Side-chain replacements in a minibinder against a bacterial fatty acid CoA ligase

A tryptophan sits beside a tyrosine on a surface loop of our target, a bacterial long-chain-fatty-acid–CoA ligase. The site around it also takes in hydrophobic strands and a cluster of charged residues. Here we compare mutants of a 69-residue helical minibinder against that surface. Every structure and binding change described is a computational prediction, with none observed in an experiment.

Target sequence: MIKPGSIGPALEGVEVRLVDDRGNDVPTGEVGEIVVRGSNVMKGYWENEKATREAFFGEWFRTGDLARVDEDGYYYIVDRKKDLIIVNGLNVYPRHVEEVIYQHPAVAEVAVVPEKDDLHGEVPRAVIALKEGASATEREIIAFCRKRLGRFQVPRIVEFVPALPKNATGKILKRAIPPRGK

Starting binder: MNIFERLKEDAQNLQNEKEAKKAADIFRKLHKEAEESSDPGDEALQDRISLGQALQAIIQFEVKLREQQ

This is the structural model for those sequences.
């Protein structure tokens, strides 16, 4: 059985869990980090290397991918853990905000990244490339988002650029996005 | 075969400590690149899973070597 948008049930020969920042299971339907274990029990021999220590919760390898699982055991990737935006202590997933913004007819490309904020810790910043010949204002994009997103998910900042930076495979490279106003 | 799958295959076929050290060096490079990636796609996830499988194989081989001492 195939479910659209899912990466399917558990991978062959690999155990999968969704865990919180302490390595404990998250409830069904809630977002957690994908961690995987093969059929073998790992010994703690590599624990002295920093990269290895950060790569695991016990025997479980950390993928850095956030996902949720449905009641049928199907996994849905949500975002990369490192790209998570924390607004007033709440998780905001850039991919969800980006998907909403992509629905706007003027938008060709978007990246949503954190911007430091004295009041909220971070706020979402949307960096947008418009389609050729299209126009939109910051106010219009924010209004569009307010109809479709929760209060803390709506970008507080919208910037327009000619094109977003990309890596060699054509994927948007968020770390290359300039600081605000630059 | 991409370089993540190749590392996994090489790690699963280690013959000696020199090969294990080389595989560990490649793992460190690829793991750093994977951690820095913002790509949440299915192919990128598979690459990261292959890294986990490669590391497991390297560790098992090194444990086996030490138990033979």
């Amino acid at each position: 059985m195939i479910k659209p948008g899912s990466i399917g049930p558990a991978l062959e020969g690999v155990e999968v869990r969704l865990v919180d920042d302490r390595g404990n299971d998250v409830p069904t339907g809630e977002v957690g980090e994908i961690v995987v274990r093969g059929s073998n029990v790992m010994k703690g021999y590599w624990e002295n290397e920093k990269a290895t220590r950060e790569a695991f919760f016990g025997e479980w390898f950390r993928t850095g991918d956030l996902a949720r699982v449905d009641e049928d055991g199907y996994y849905y990737i949500v975002d990369r853990k490192k790209d998570l935006i924390i607004v007033n202590g709440l998780n905001v997933y850039p991919r969800h905000v980006e998907e909403v913004i992509y629905q706007h007819p003027a938008v060709a490309e978007v990246a949503v990244v954190p911007e430091k904020d004295d009041l909220h810790g971070e706020v979402p910043r949307a960096v947008i490339a418009l389609k050729e010949g299209a126009s939109a204002t910051e106010r219009e994009i924010i209004a569009f988002c307010r109809k479709r997103l929760g209060r803390f998910q709506v970008p507080r900042i919208v910037e327009f650029v000619p094109a977003l930076p990309k890596n060699a495979t054509g994927k948007i490279l968020k770390r290359a996005i300039p600081p605000r106003g630059k | 075969m991409n370089i993540f799958e190749r590392l996994k295959e090489d790690a699963q076929n280690l013959q000696n400590e020199k090969e294990a050290k080389k595989a560990a060096d490649i793992f460190r490079k690829l793991h750093k690149e994977a951690e820095e990636s913002s790509d949440p796609g299915d192919e990128a996830l598979q690459d990261r899973i292959s890294l986990g499988q490669a590391l497991q194989a390297i560790i098992q081989f090194e444990v086996k070597l030490r138990e033979q001492q």

Each mutant is compared with the parent sequence, meaning the best design up to that point.

The Arg48Asn mutant is built from the starting binder and is predicted to bind more weakly. In the binder's third helix, Arg48 forms a salt bridge with target Asp65, hydrogen-bonds to the backbone of Thr63 and lies against Arg80 despite their shared charge. The mutant cannot be placed reliably on the target. Asparagine, short and neutral, probably cannot replace the link to Asp65.

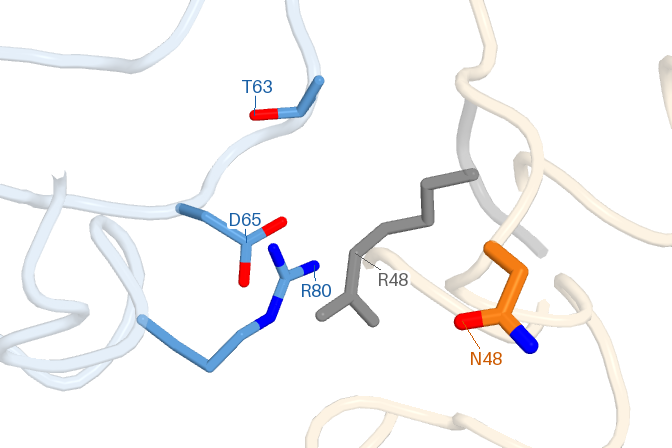
Arg48Asn overlaid on the parent's pose, with the old side chain gray, the new one orange and target Thr63, Asp65 and Arg80 blue. Each close-up shows one of several predicted models, with close polar atoms joined by dashes; the text counts only contacts that most of the models share.

Glu62Met is predicted to be binding-neutral. Farther along helix 3, the glutamate rests against target Trp46 and hydrogen-bonds to it, while methionine finds no lasting partner. That contact apparently contributes little, and the parent sequence stays.

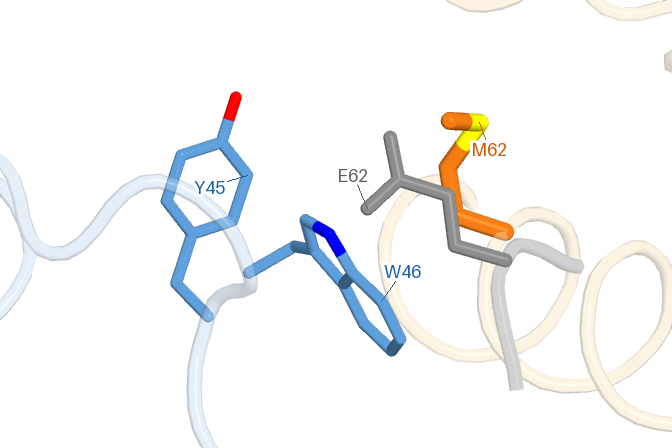
Glu62Met with target Tyr45 and Trp46.

At a glance, Arg66Ile seems neutral for modelled binding. Near the binder's end, arginine touches and hydrogen-bonds to target Tyr45, whereas isoleucine makes no consistent contact. This interaction also looks dispensable, but with nothing gained, Arg66 remains.

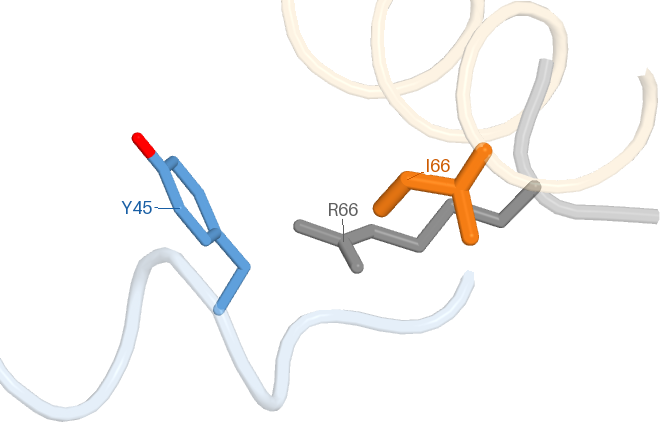
Arg66Ile with target Tyr45.

For Leu55Arg, the predicted binding outlook is strongly positive. Midway along helix 3, leucine sits against target Trp46 and Phe56. Arginine keeps Phe56, reaches Thr52 and forms a salt bridge with Glu47, so its long stem and charged tip may suit this mixed surface.

Elsewhere, binder Pro40 gains a backbone hydrogen bond to target Arg95, binder Gln53 meets target Val14, and binder Gln56 bonds to the backbone of target Glu59. Binder Ala24, Ile58 and Ile59 all leave target Trp46, suggesting that the benefit involves a wider shift in fit. This mutant becomes the parent sequence.

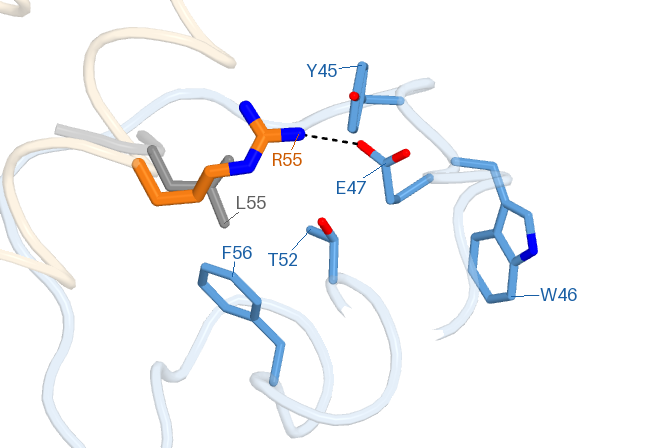
Leu55Arg with target Tyr45, Trp46, Glu47, Thr52 and Phe56.

Built from this new parent, Gln56Met/Ile59Val is predicted to be much the weaker binder. In the parent's helix 3, Gln56 lies against target Arg37 and Phe56 and hydrogen-bonds to the backbones of Gly38 and Glu59, while binder Ile59 touches target Met42 and Tyr45. No dependable pose emerges for the mutant. Methionine lacks glutamine's hydrogen-bonding amide and valine has less reach than isoleucine, but either replacement or both could be responsible.

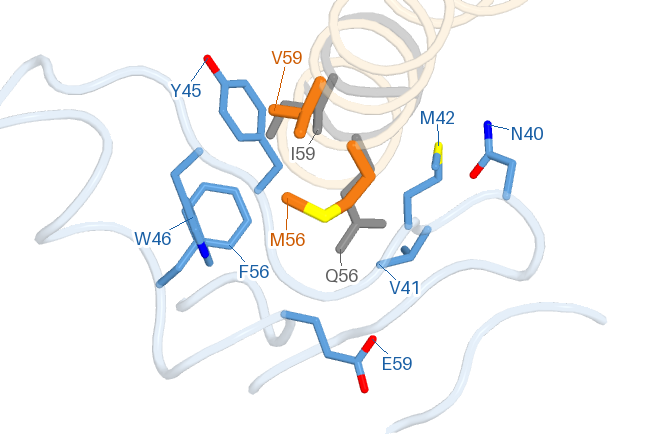
Gln56Met/Ile59Val with target residues including Met42, Tyr45, Phe56 and Glu59.

Ser38Pro is a large loss for predicted binding. From the loop between helices 2 and 3, Ser38 hydrogen-bonds to target Lys82 and Asp83 and touches Lys174. With proline, the binder's placement becomes uncertain. Proline has neither a hydroxyl nor a backbone NH, and it restricts loop shape, any of which could matter here.

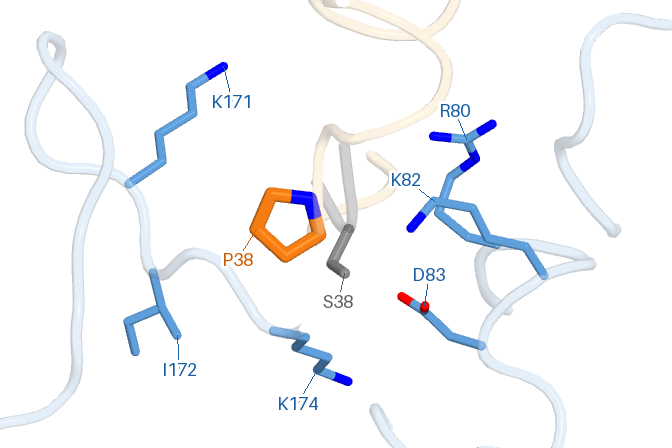
Ser38Pro with target residues including Lys82, Asp83 and Lys174.

A quick look at Arg48Asp: it seems to hurt computed binding badly. The parent's arginine still pairs with target Asp65 alongside Arg80, while the mutant has no trustworthy pose. Aspartate would bring a negative charge toward Asp65, and any attraction to Arg80 apparently fails to compensate.

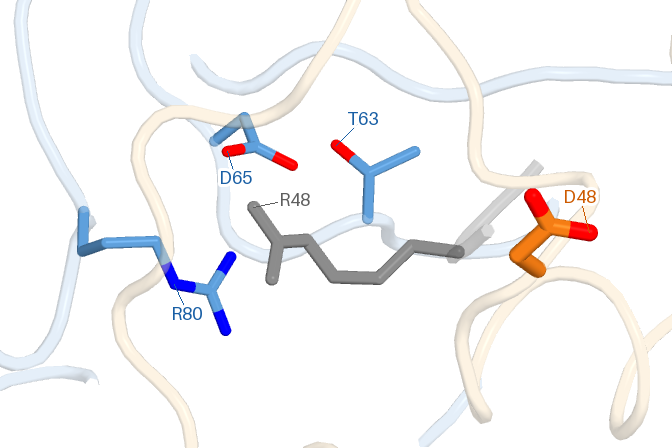
Arg48Asp overlaid on the parent's pose, with target Thr63, Asp65 and Arg80.

The computed outlook for Ser37Val is strongly negative. Both residues hydrogen-bond to target Arg80 through the binder's loop backbone, so the contacts do not explain the drop. One possibility is that branched valine fits the loop's shape poorly.

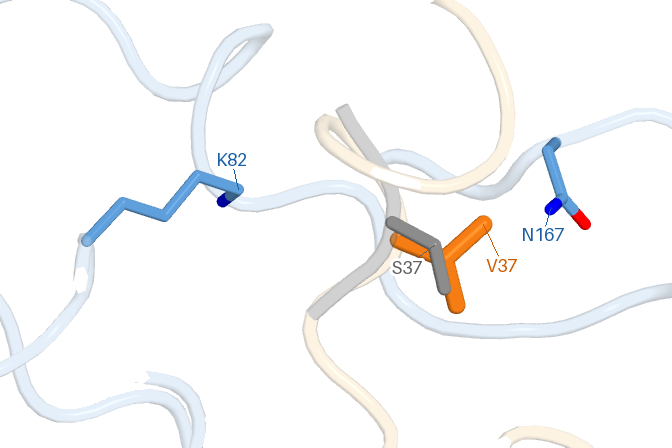
Ser37Val with target Lys82 and Asn167.

The Glu35Asp mutant, made from the same parent sequence, is expected to bind far more weakly. Near the end of helix 2, Glu35 only grazes target Arg80 and Lys82, yet the mutant cannot be positioned with confidence. Such faint contacts offer little explanation. Aspartate keeps the charge but is less comfortable in helices, which might disturb the approach to the loop.

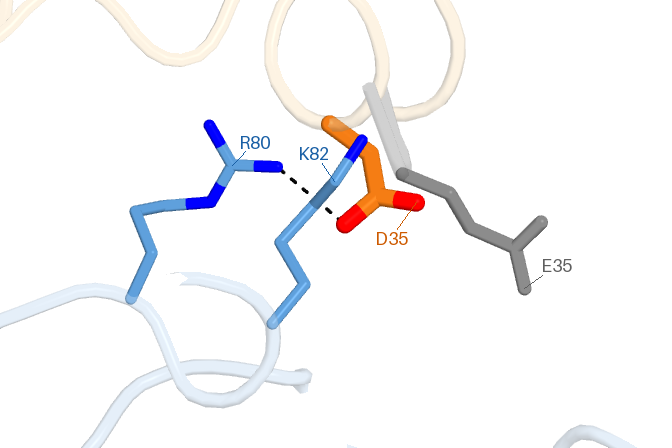
Glu35Asp with target Arg80 and Lys82.

Ile59Asn is a predicted gain for binding. Isoleucine rests on target Met42 and Tyr45, whereas asparagine settles against Trp46. Meanwhile, binder Asp39 loses its salt bridge with target Lys171. A small polar residue may suit the edge of this aromatic loop, though the contacts give no clear reason. Asn59 joins Arg55 in the parent sequence.

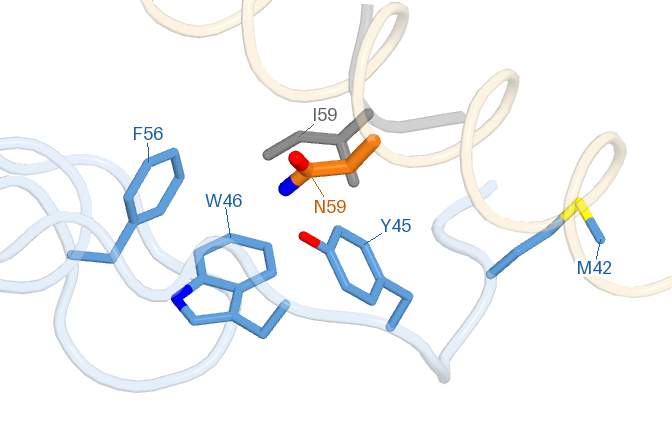
Ile59Asn with target Met42, Tyr45, Trp46 and Phe56.

On a quick pass, Asp42Pro/Val63Gln seems to help modelled binding. At the start of helix 3, position 42 trades contact with target Ile7 for Ile77. Toward the other end, position 63 moves from target Gly44 to Met42. Binder Asp39 also regains its salt bridge with target Lys171. Proline often suits a helix's first turn, and glutamine reaches farther than valine, but their contributions cannot be separated. Both are carried forward.

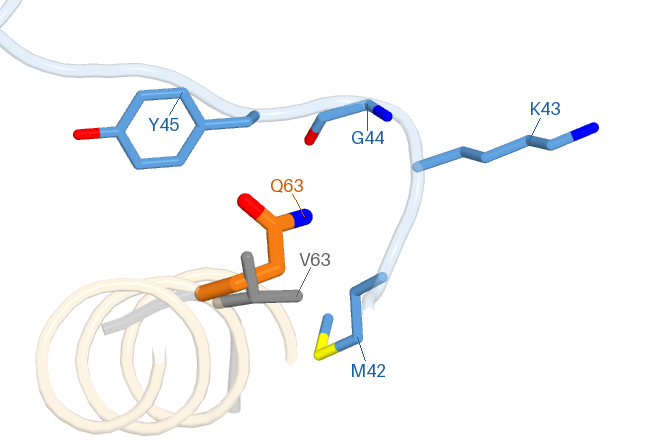
Val63Gln with target Met42, Lys43, Gly44 and Tyr45.

For Arg48Ile, the predicted outlook is sharply negative. The replacement removes the arginine that pairs with target Asp65 and lies along Arg80, and no reliable pose results. With polar, acidic and hydrophobic substitutes all losing ground, the position probably needs arginine's reach and positive charge.

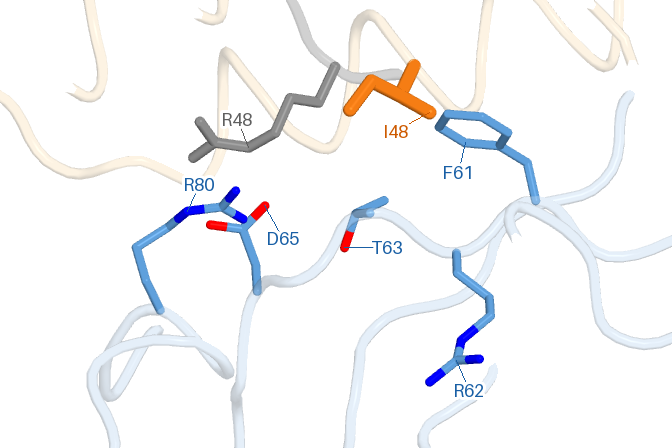
Arg48Ile overlaid on the parent's pose, with target residues including Thr63, Asp65 and Arg80.

The Glu36Gln/Ser38Lys mutant is modelled as a much weaker binder than its parent. At the end of helix 2, Glu36 makes a backbone hydrogen bond to target Lys82 and a salt bridge with Arg175, while glutamine merely brushes both. Binder Lys38 keeps serine's contact with target Lys174 but loses the hydrogen bonds to Lys82 and Asp83. A new backbone bond from binder Glu35 to target Lys82 does not appear to compensate. Both replacements make the binder more positive beside a largely basic patch, a plausible cost, though neither can be singled out.

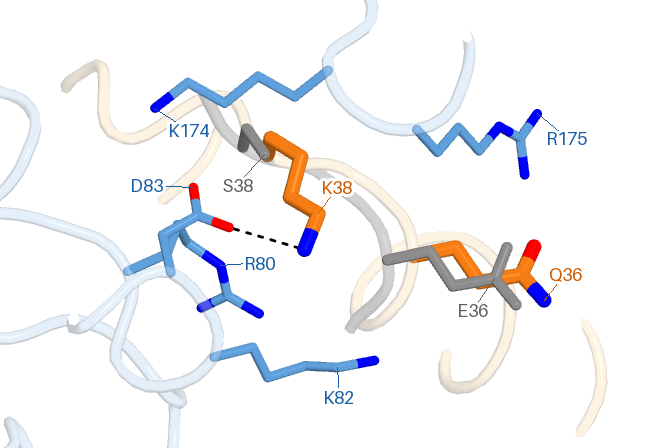
Glu36Gln/Ser38Lys with target Arg80, Lys82, Asp83, Lys174 and Arg175.

Glu35Tyr is computed to be binding-neutral. Where glutamate hardly meets the target, tyrosine makes a backbone hydrogen bond to Arg80. Binder Arg48 gains contact with target Thr63, while binder Asp39 stops packing against target Lys171. Position 35 thus seems not to need its charge, which fits the idea that aspartate's trouble is conformational. The parent keeps Glu35.

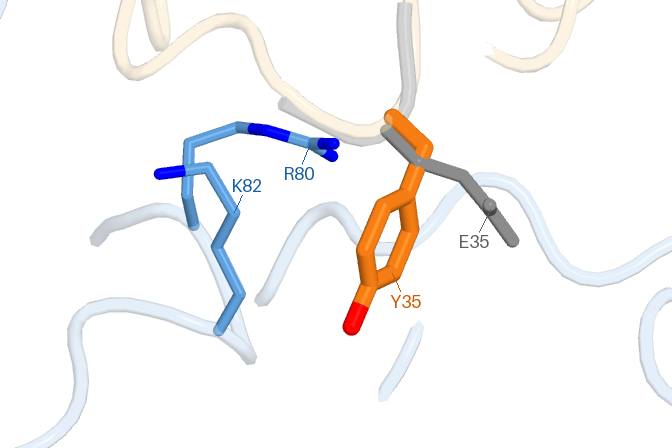
Glu35Tyr with target Arg80 and Lys82.

A quick check of Leu51Phe: it seems to hurt predicted binding severely. Leucine in helix 3 only skims target Phe61. Phenylalanine sits against that ring, but binder Phe27 and His31 lose their contacts with it, and binder Ile49 loses target Val14. The larger side chain probably makes its own contact by crowding out its neighbours, and it is not kept.

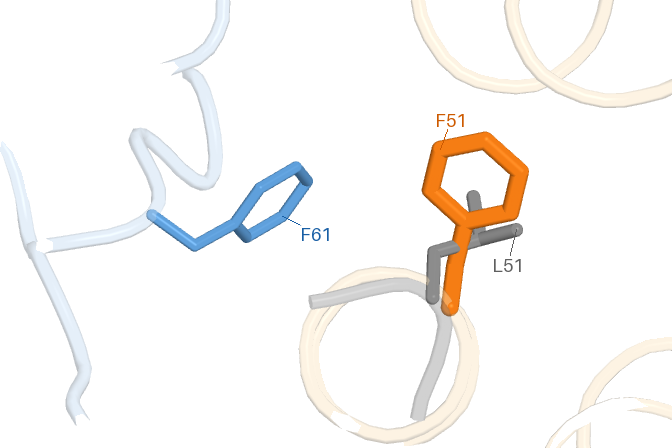
Leu51Phe with target Phe61.

The best design in the series is Asp42Pro/Leu55Arg/Ile59Asn/Val63Gln. It is predicted to bind far better than the starting binder, with a confidently modelled interface.

Final binder: MNIFERLKEDAQNLQNEKEAKKAADIFRKLHKEAEESSDPGPEALQDRISLGQARQAINQFEQKLREQQ

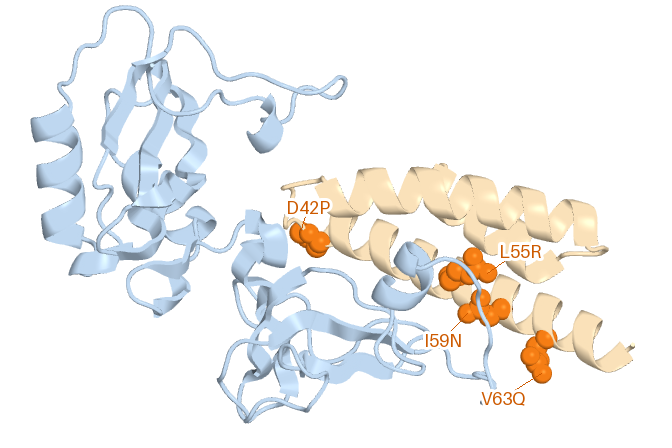
The whole final complex, with the target pale blue, the binder pale orange and side chains that differ from the start as orange spheres.

Against this target, the predictions favor a third helix with arginine at 48, paired with target Asp65, and arginine at 55, lying against target Thr52 and Phe56. The latter's salt bridge with target Glu47 is absent from the final model, so its value may go beyond charge. Hydrophobic binder Leu45 and Ile49 cover the target's strands, and binder Phe27 and His31 meet target Phe61, although none of these four is varied here.

Farther along the helix, the favored design uses amides: Gln56 and Gln60 bond to the target's backbone, Asn59 now bonds to target Tyr45, and Gln63, favored together with Pro42, touches target Met42. Facing the target's basic patch, the predictions prefer the binder's acidic and small polar stretch of Glu36, Ser37, Ser38 and Asp39 left intact. They argue against replacing Arg48, making that stretch more positive, and pairing Met56 with Val59, as well as against aspartate at 35, valine at 37, proline at 38 and phenylalanine at 51. Binder positions 62 and 66 appear more forgiving, at least in the starting design.